# Varying an antibody against a RelE/ParE family toxin

The surface covered by this antibody Fv was mostly helical, a patch of aromatic and aliphatic side chains mixed with charged ones, with a strand alongside. It belongs to a type II toxin-antitoxin system RelE/ParE family toxin from Flavobacteriales.

Target sequence: MRIIWSSKAETDLYNIIGYIHEYSPLNAKKVLKSILEFSETFANRPYKYQKEEFFNDESVRRAVTYSYRIVYKIYKEDIKILRVFNTRQQPNKI

Starting design: VH: QVQLVQSGAEVKKPGSSVKVSCKASGGIFSRMVFSWVRQAPGQGLEYLGYILVIYGDTNYNEKFKGRVTITADKSTSTAYMELSSLRSEDTAVYYCARAKLDLSSRKIGIDVWGQGTMVTVSS VL: DVVMTQSPLSLPVTLGQPASISCRSSQSLYRPVNGNFLNWFQQRPGQSPRRLIYKASLRSSGVPDRFSGSGSGTDFTLKISRVEAEDVGVYYCMQNFHDPLTFGQGTKLEIK

Structure prediction before any mutation:
């Protein structure tokens, strides 16, 4: 299965990294690497992580690493990263 | 549409340095990767290195490590390549090139090229 | 460094006939989830390079469908189904899987 990033997820990611970079360039680099490496694992076991309840769709999953939530959708040949959030963000940001 | 406009031709003496600019328009500069490639007269293409703009990470071809410095200025949307300790063998057209970081693979590509900057090193 | 070897280095072609350029990599460019990290560029006389093909087989936007790329692992091919006068130039393969990025020597396409 291929991992594909939506435009919205790319924007989410770069906003998070840009914010961290303002006070810790080294930590921004570590967080970026961590998120990308974690997302690569979704292809191995697509249904490993919990359903994202907001979507009410079994193919939409959520995975958490450190303080970040990654929301993705499972397709026949692809996994599409939909959103990346700080886990402390208000639910209405979904 | 991303466009890359480079600084003008330069004539340099051996032992000096040159700094070539590459101004980007279109797209989101902070998400860009800038690569630098040169072409000596009548020769093929040779990779120098890249910068990942978002946090300023650079990667240099070992052949040029210690002589090449690549930087980016987000406020002017401009990437720079500086080559020091110039020799006559450094006479070439220097290209900047842009790609996005491929988040799926984390690999650096080249999809858009600048017009090139001729750098002539003569004694 | 990964060595990229093109053949032929010089390719005279009759207008309207097909052309084929080979590129061989000293190391595999294949990754199971991502495919092949092989690119083709065209450099017309007096111009900067432009990308024709990426990921071995995907055409860049605005590239005519007479250009196609194929191959996997270490062996790759660029084909032009019917050569036109505007296709004159030098063609380079490039790998972007291993550091540093490396180019083939170039193939000069000329019209007979």
């Amino acid at each position: 299965m291929r991992i594909i990033w939506s435009s919205k997820a790319e924007t989410d990611l770069y906003n998070i990294i840009g914010y961290i970079h303002e006070y810790s360039p080294l930590n921004a680099k570590k967080v970026l690497k961590s998120i990308l490496e974690f997302s690569e694992t979704f292809a191995n076991r697509p249904y490993k992580y919990q359903k994202e309840e907001f979507f009410n769709d079994e193919s939409v999953r959520r995975a958490v690493t450190y303080s970040y939530r990654i929301v993705y959708k499972i397709y026949k040949e692809d996994i599409k990263i939909l959103r990346v959030f700080n886990t402390r963000q208000q639910p209405n940001k979904i | 549409q991303v466009q890359l406009v480079q600084s003008g031709a330069e004539v340099k003496k051996p032992g000096s340095s040159v700094k070539v600019s590459c101004k980007a328009s279109g797209g989101i500069f902070s998400r860009m990767v800038f690569s630098w490639v040169r072409q000596a007269p009548g020769q093929g293409l040779e990779y120098l290195g890249y910068i990942l703009v978002i946090y300023g990470d650079t990667n240099y071809n070992e052949k040029f490590k210690g002589r090449v410095t690549i930087t980016a200025d987000k406020s002017t949307s401009t990437a720079y390549m500086e080559l020091s300790s110039l020799r006559s063998e450094d006479t070439a057209v220097y290209y900047c090139a842009r790609a996005k970081l491929d988040l799926s693979s984390r690999k650096i590509g080249i999809d858009v090229w600048g017009q090139g900057t001729m750098v002539t090193v003569s004694s | 460094d990964v060595v990229m070897t093109q053949s032929p280095l010089s390719l005279p072609v009759t207008l309207g006939q097909p052309a084929s350029i080979s590129c061989r990599s000293s190391q595999s460019l294949y990754r199971p989830v991502n495919g092949n990290f092989l690119n083709w560029f065209q450099q017309r006389p007096g111009q900067s390079p432009r990308r024709l093909i990426y990921k071995a087989s995907l055409r860049s936007s605005g590239v005519p469908d007479r250009f196609s790329g194929s191959g996997s692992g270490t062996d790759f091919t660029l084909k032009i189904s019917r050569v036109e006068a505007e296709d004159v130039g030098v063609y380079y393969c490039m790998q972007n899987f291993h550091d540093p990025l490396t180019f083939g020597q170039g193939t000069k396409l000329e019209i007979k």

Nothing was tested at the bench: all structures and effects on binding were computed. Antibody residues carry H: or L: for the heavy or light chain, numbered sequentially along each, and target residues have no prefix. Each trial was compared with the reference, the best design up to that point, and a mutation was carried forward only if it improved on that design.

## Trial 1: H:I54Y

H:I54, in CDR-H2, rested against Y14 and I17. Once tyrosine took its place, the antibody was predicted to bind more loosely. The variant could not be placed reliably on the target, so crowding by the larger ring was only a possible explanation.

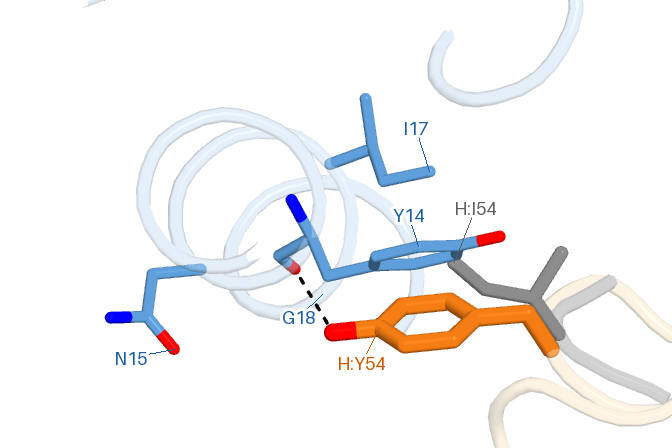
H:I54Y, with the old side chain in gray, the new one in orange and target residues Y14, N15, I17 and G18 in blue. Throughout, dashed lines are the polar contacts of just the one model drawn; the discussion ignores those that don't recur across predictions.

## Trial 2: H:R106S

H:R106, in CDR-H3, lay against L36 and formed salt bridges with E37 and E40. With serine there, predicted binding was poorer. No dependable pose emerged, but a short, neutral side chain would presumably give up the pairing with those glutamates.

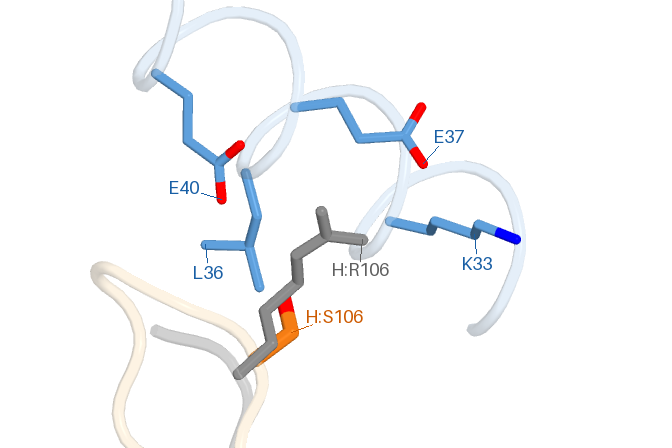
H:R106S beside target residues K33, L36, E37 and E40.

## Trial 3: L:V33L

L:V33, in CDR-L1, only grazed M1, R2 and I3. On changing it to leucine, modelled binding went down. The variant's placement was uncertain, and the faint original contacts did not explain the loss.

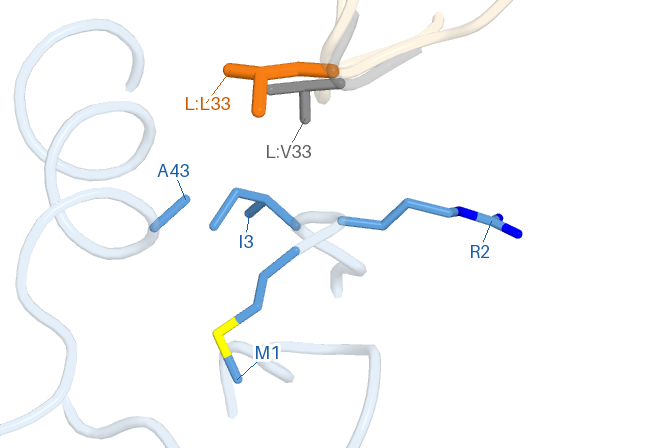
L:V33L laid onto the reference pose, near target residues M1, R2, I3 and A43.

## Trial 4: H:L103G

H:L103, in CDR-H3, nestled among W5, E10, L13, Y14 and L36. Glycine made for a worse predicted binder. Its position on the target was unresolved, though removing the side chain probably left this largely hydrophobic pocket empty.

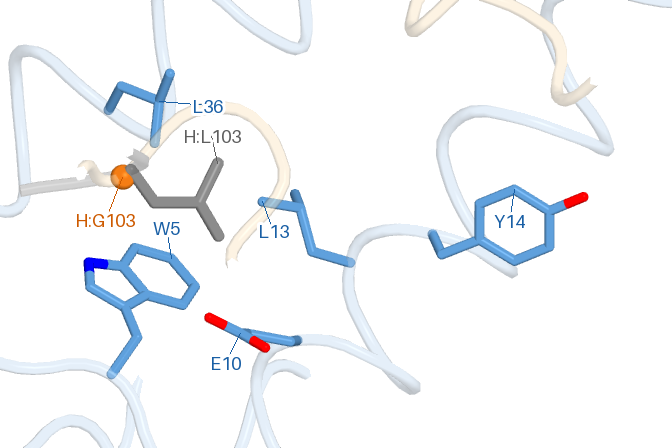
H:L103G among target residues W5, E10, L13, Y14 and L36.

## Trial 5: H:G56L

H:G56, in CDR-H2, had no lasting contact with the target. Once leucine was introduced, the antibody was predicted to bind more tightly, and this variant became the reference.

The leucine settled against H21. Its neighbour H:Y55 gained contact with I17 and a backbone hydrogen bond to H21, while H:L103 lost its packing against Y14. The benefit probably came from covering the histidine ring, perhaps helped by a less flexible loop.

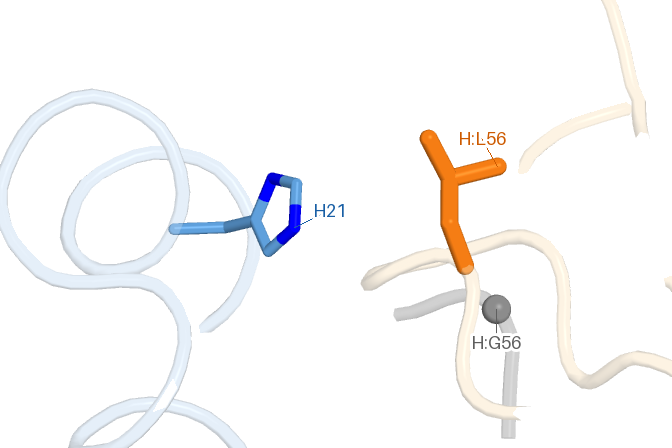
H:G56L beside target residue H21.

## Trial 6: H:D57Q

H:D57, also in CDR-H2, leaned on K29 and formed a salt bridge with it. With glutamine substituted, binding was expected to be poorer. The new side chain still touched K29, but the salt bridge was gone, suggesting that the negative charge mattered beyond simple contact.

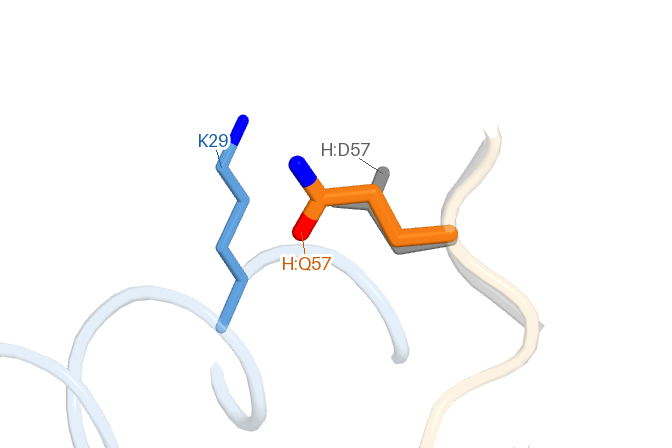
H:D57Q beside target residue K29.

## Trial 7: H:R31N

H:R31, in CDR-H1, hydrogen-bonded to T11 and lay against Y14. On changing it to asparagine, predicted binding went down sharply. No trustworthy pose was obtained. The shorter side chain may have fallen short of T11, a contact this particular reference may have depended on.

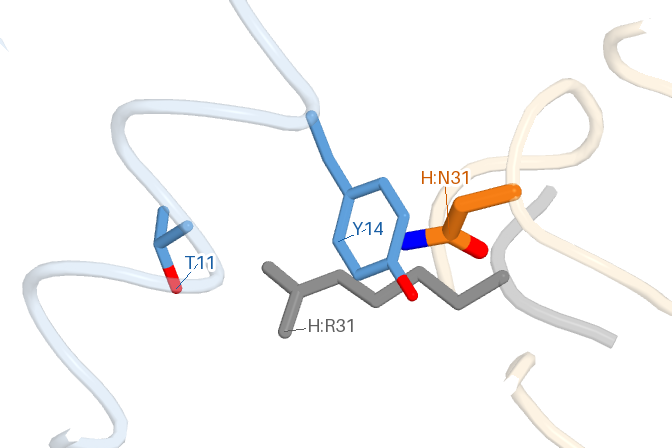
H:R31N beside target residues T11 and Y14.

## Trial 8: H:S104R

H:S104, in CDR-H3, lightly brushed I3, W5 and E40. Arginine gave a far worse predicted binder. The bound arrangement was uncertain, but there may have been too little room beside the target's strand. Light contact need not mean free space.

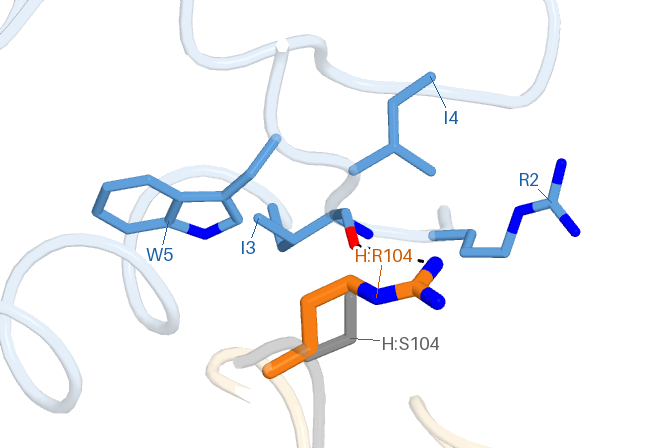
H:S104R near target residues R2, I3, I4 and W5.

## Trial 9: H:L103F

In the current reference, H:L103 touched W5, E10, L13 and L36. Once phenylalanine replaced it, the antibody was predicted to bind far more tightly, and H:L103F joined H:G56L in the reference.

The ring kept all those contacts and restored packing against Y14. A larger, flat hydrophobic side chain probably filled the pocket more completely and suited its aromatic members, W5 and Y14.

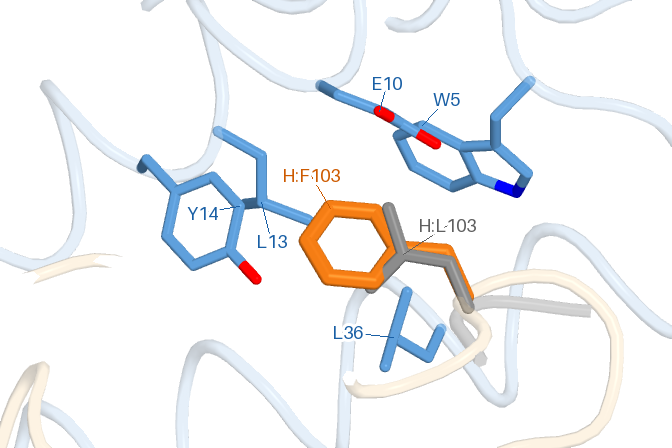
H:L103F among target residues W5, E10, L13, Y14 and L36.

## Trial 10: H:R106T

H:R106 now lay along L36 and E37, still forming salt bridges with E37 and E40. With threonine there, binding was expected to be much poorer.

Threonine retained only the L36 contact. Elsewhere, H:R31 lost its hydrogen bond and packing with T11, and H:S104 lost a hydrogen bond that the reference made to the backbone of I3. L:R31 picked up a salt bridge with E40, apparently too little to offset the missing arginine and the wider disturbance.

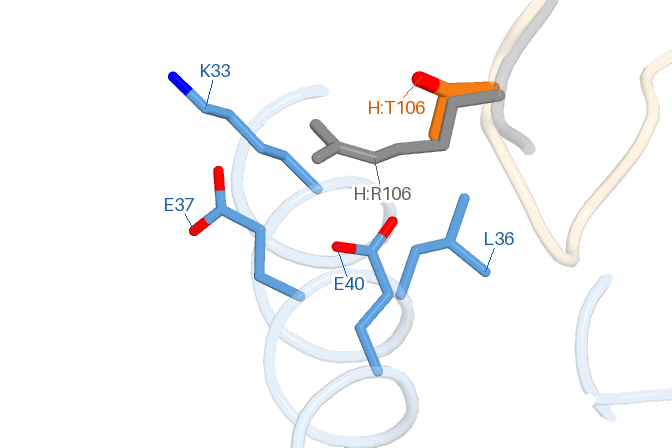
H:R106T beside target residues K33, L36, E37 and E40.

## Trial 11: H:Y55I

H:Y55, in CDR-H2, spread across I17, H21, A28, K29 and L32. Once it became isoleucine, the antibody was modelled as binding more tightly, and the mutation was added to the reference.

Isoleucine kept H21, A28 and K29 but let go of I17 and L32. It also made the backbone hydrogen bond to H21, which the tyrosine had shown in trial 5 but no longer held. The compact side chain may have seated the loop better despite touching less of the target.

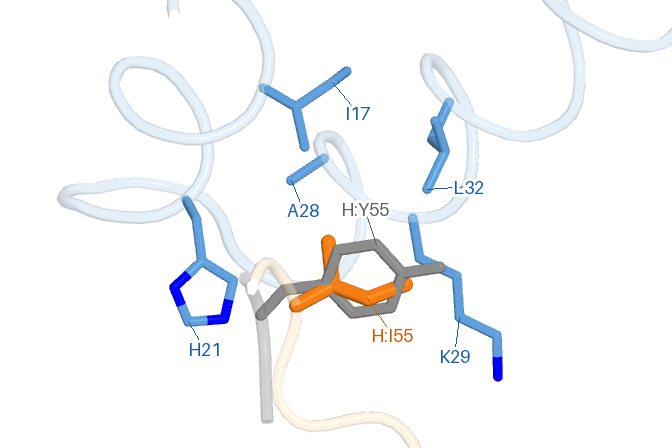
H:Y55I among target residues I17, H21, A28, K29 and L32.

## Trial 12: H:R31N

H:R31 now packed against T11 and Y14, with a hydrogen bond to T11 and a backbone hydrogen bond to Y14. On changing it to asparagine in this background, predicted binding roughly stayed put, and the reference kept arginine.

Asparagine lost T11 but preserved the Y14 interactions, while H:I54 gained contact with G18. The contrast with trial 7 suggested that an interface carrying H:L103F and H:Y55I could better spare the T11 contact, although neither mutation could be credited alone.

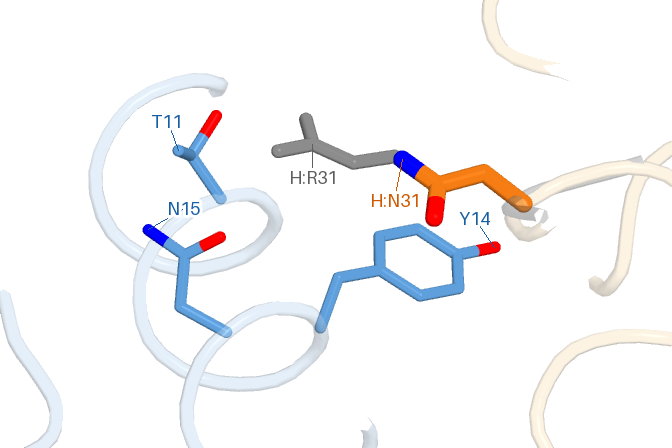
H:R31N beside target residues T11, Y14 and N15.

## Trial 13: H:L101S

H:L101, in CDR-H3, made only glancing contact with Y14 and L36. Serine produced a far worse predicted binder. It still skimmed Y14, and so small a change in contacts did not explain the loss. The leucine may have supported the shape of the loop.

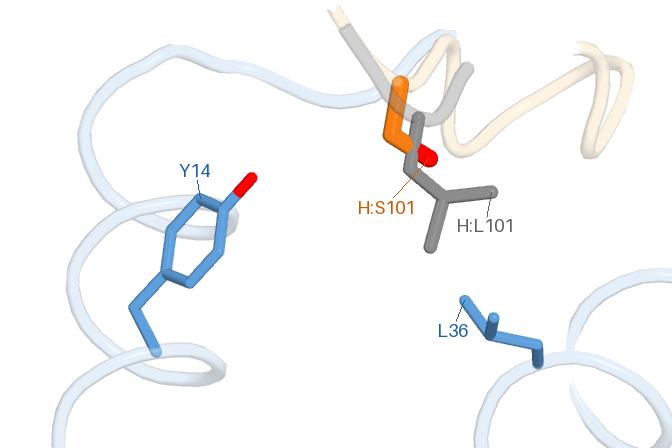
H:L101S near target residues Y14 and L36.

## Trial 14: H:F103V

H:F103 sat among W5, E10, L13, Y14 and L36. Once valine stood in for it, the antibody was predicted to bind far more loosely. Valine reached only W5 and L13, and H:R106 lost its packing against E37. Together with the glycine and leucine results, this pointed to a pocket that needed hydrophobic bulk.

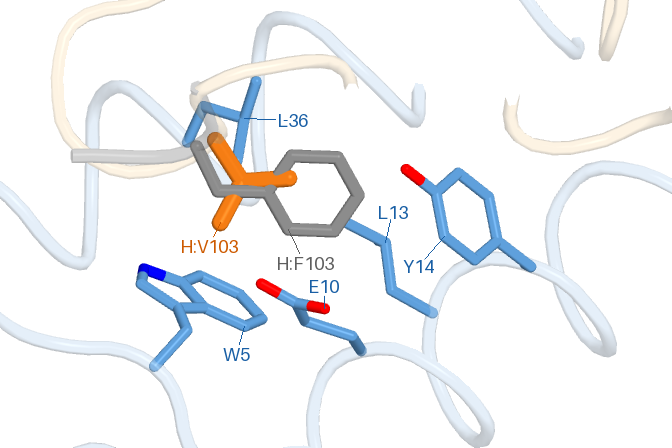
H:F103V among target residues W5, E10, L13, Y14 and L36.

## Trial 15: H:R106L

H:R106 rested on L36 and E37 and paired its charge with E37 and E40. With leucine substituted, binding was expected to be much poorer. Only the L36 contact survived. As with serine and threonine, the likely cost was the loss of a long, positive side chain facing the glutamates.

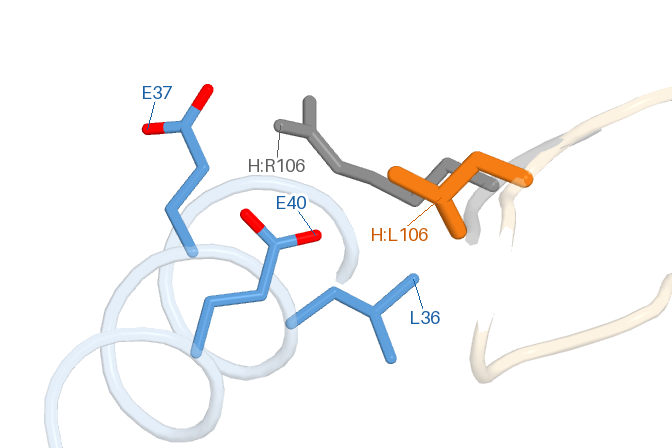
H:R106L beside target residues L36, E37 and E40.

## The final design: H:Y55I + H:G56L + H:L103F

The best design of the series carried H:Y55I + H:G56L + H:L103F. It was predicted to bind far better than the start, and its interface was modelled with confidence.

Final design: VH: QVQLVQSGAEVKKPGSSVKVSCKASGGIFSRMVFSWVRQAPGQGLEYLGYILVIILDTNYNEKFKGRVTITADKSTSTAYMELSSLRSEDTAVYYCARAKLDFSSRKIGIDVWGQGTMVTVSS VL: DVVMTQSPLSLPVTLGQPASISCRSSQSLYRPVNGNFLNWFQQRPGQSPRRLIYKASLRSSGVPDRFSGSGSGTDFTLKISRVEAEDVGVYYCMQNFHDPLTFGQGTKLEIK

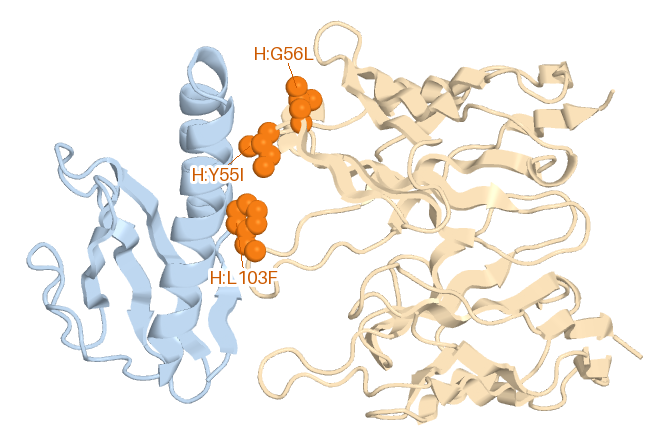
The whole final complex, with the target in pale blue, the antibody in pale orange and the side chains of H:Y55I + H:G56L + H:L103F as orange spheres.

## What this target wants from a binder

In CDR-H3, the predictions favored a large hydrophobic side chain, phenylalanine among those tried, at H:103 against W5, L13, Y14 and L36, and arginine at H:106 facing E37 and E40. In CDR-H2, they favored aliphatic residues at H:54, H:55 and H:56, covering Y14, I17, H21 and A28, with a negative charge at H:57 opposite K29. H:K100 formed a salt bridge with E10 but was never varied. Arginine at H:31, against T11 and Y14, was the safer choice, since asparagine matched it only in the later background.

The predictions argued against shrinking H:103, removing the charge at H:57 or H:106, and enlarging H:I54, H:S104 or L:V33, at least with the replacements tried. They also favored keeping leucine at H:101, even though it scarcely met the target.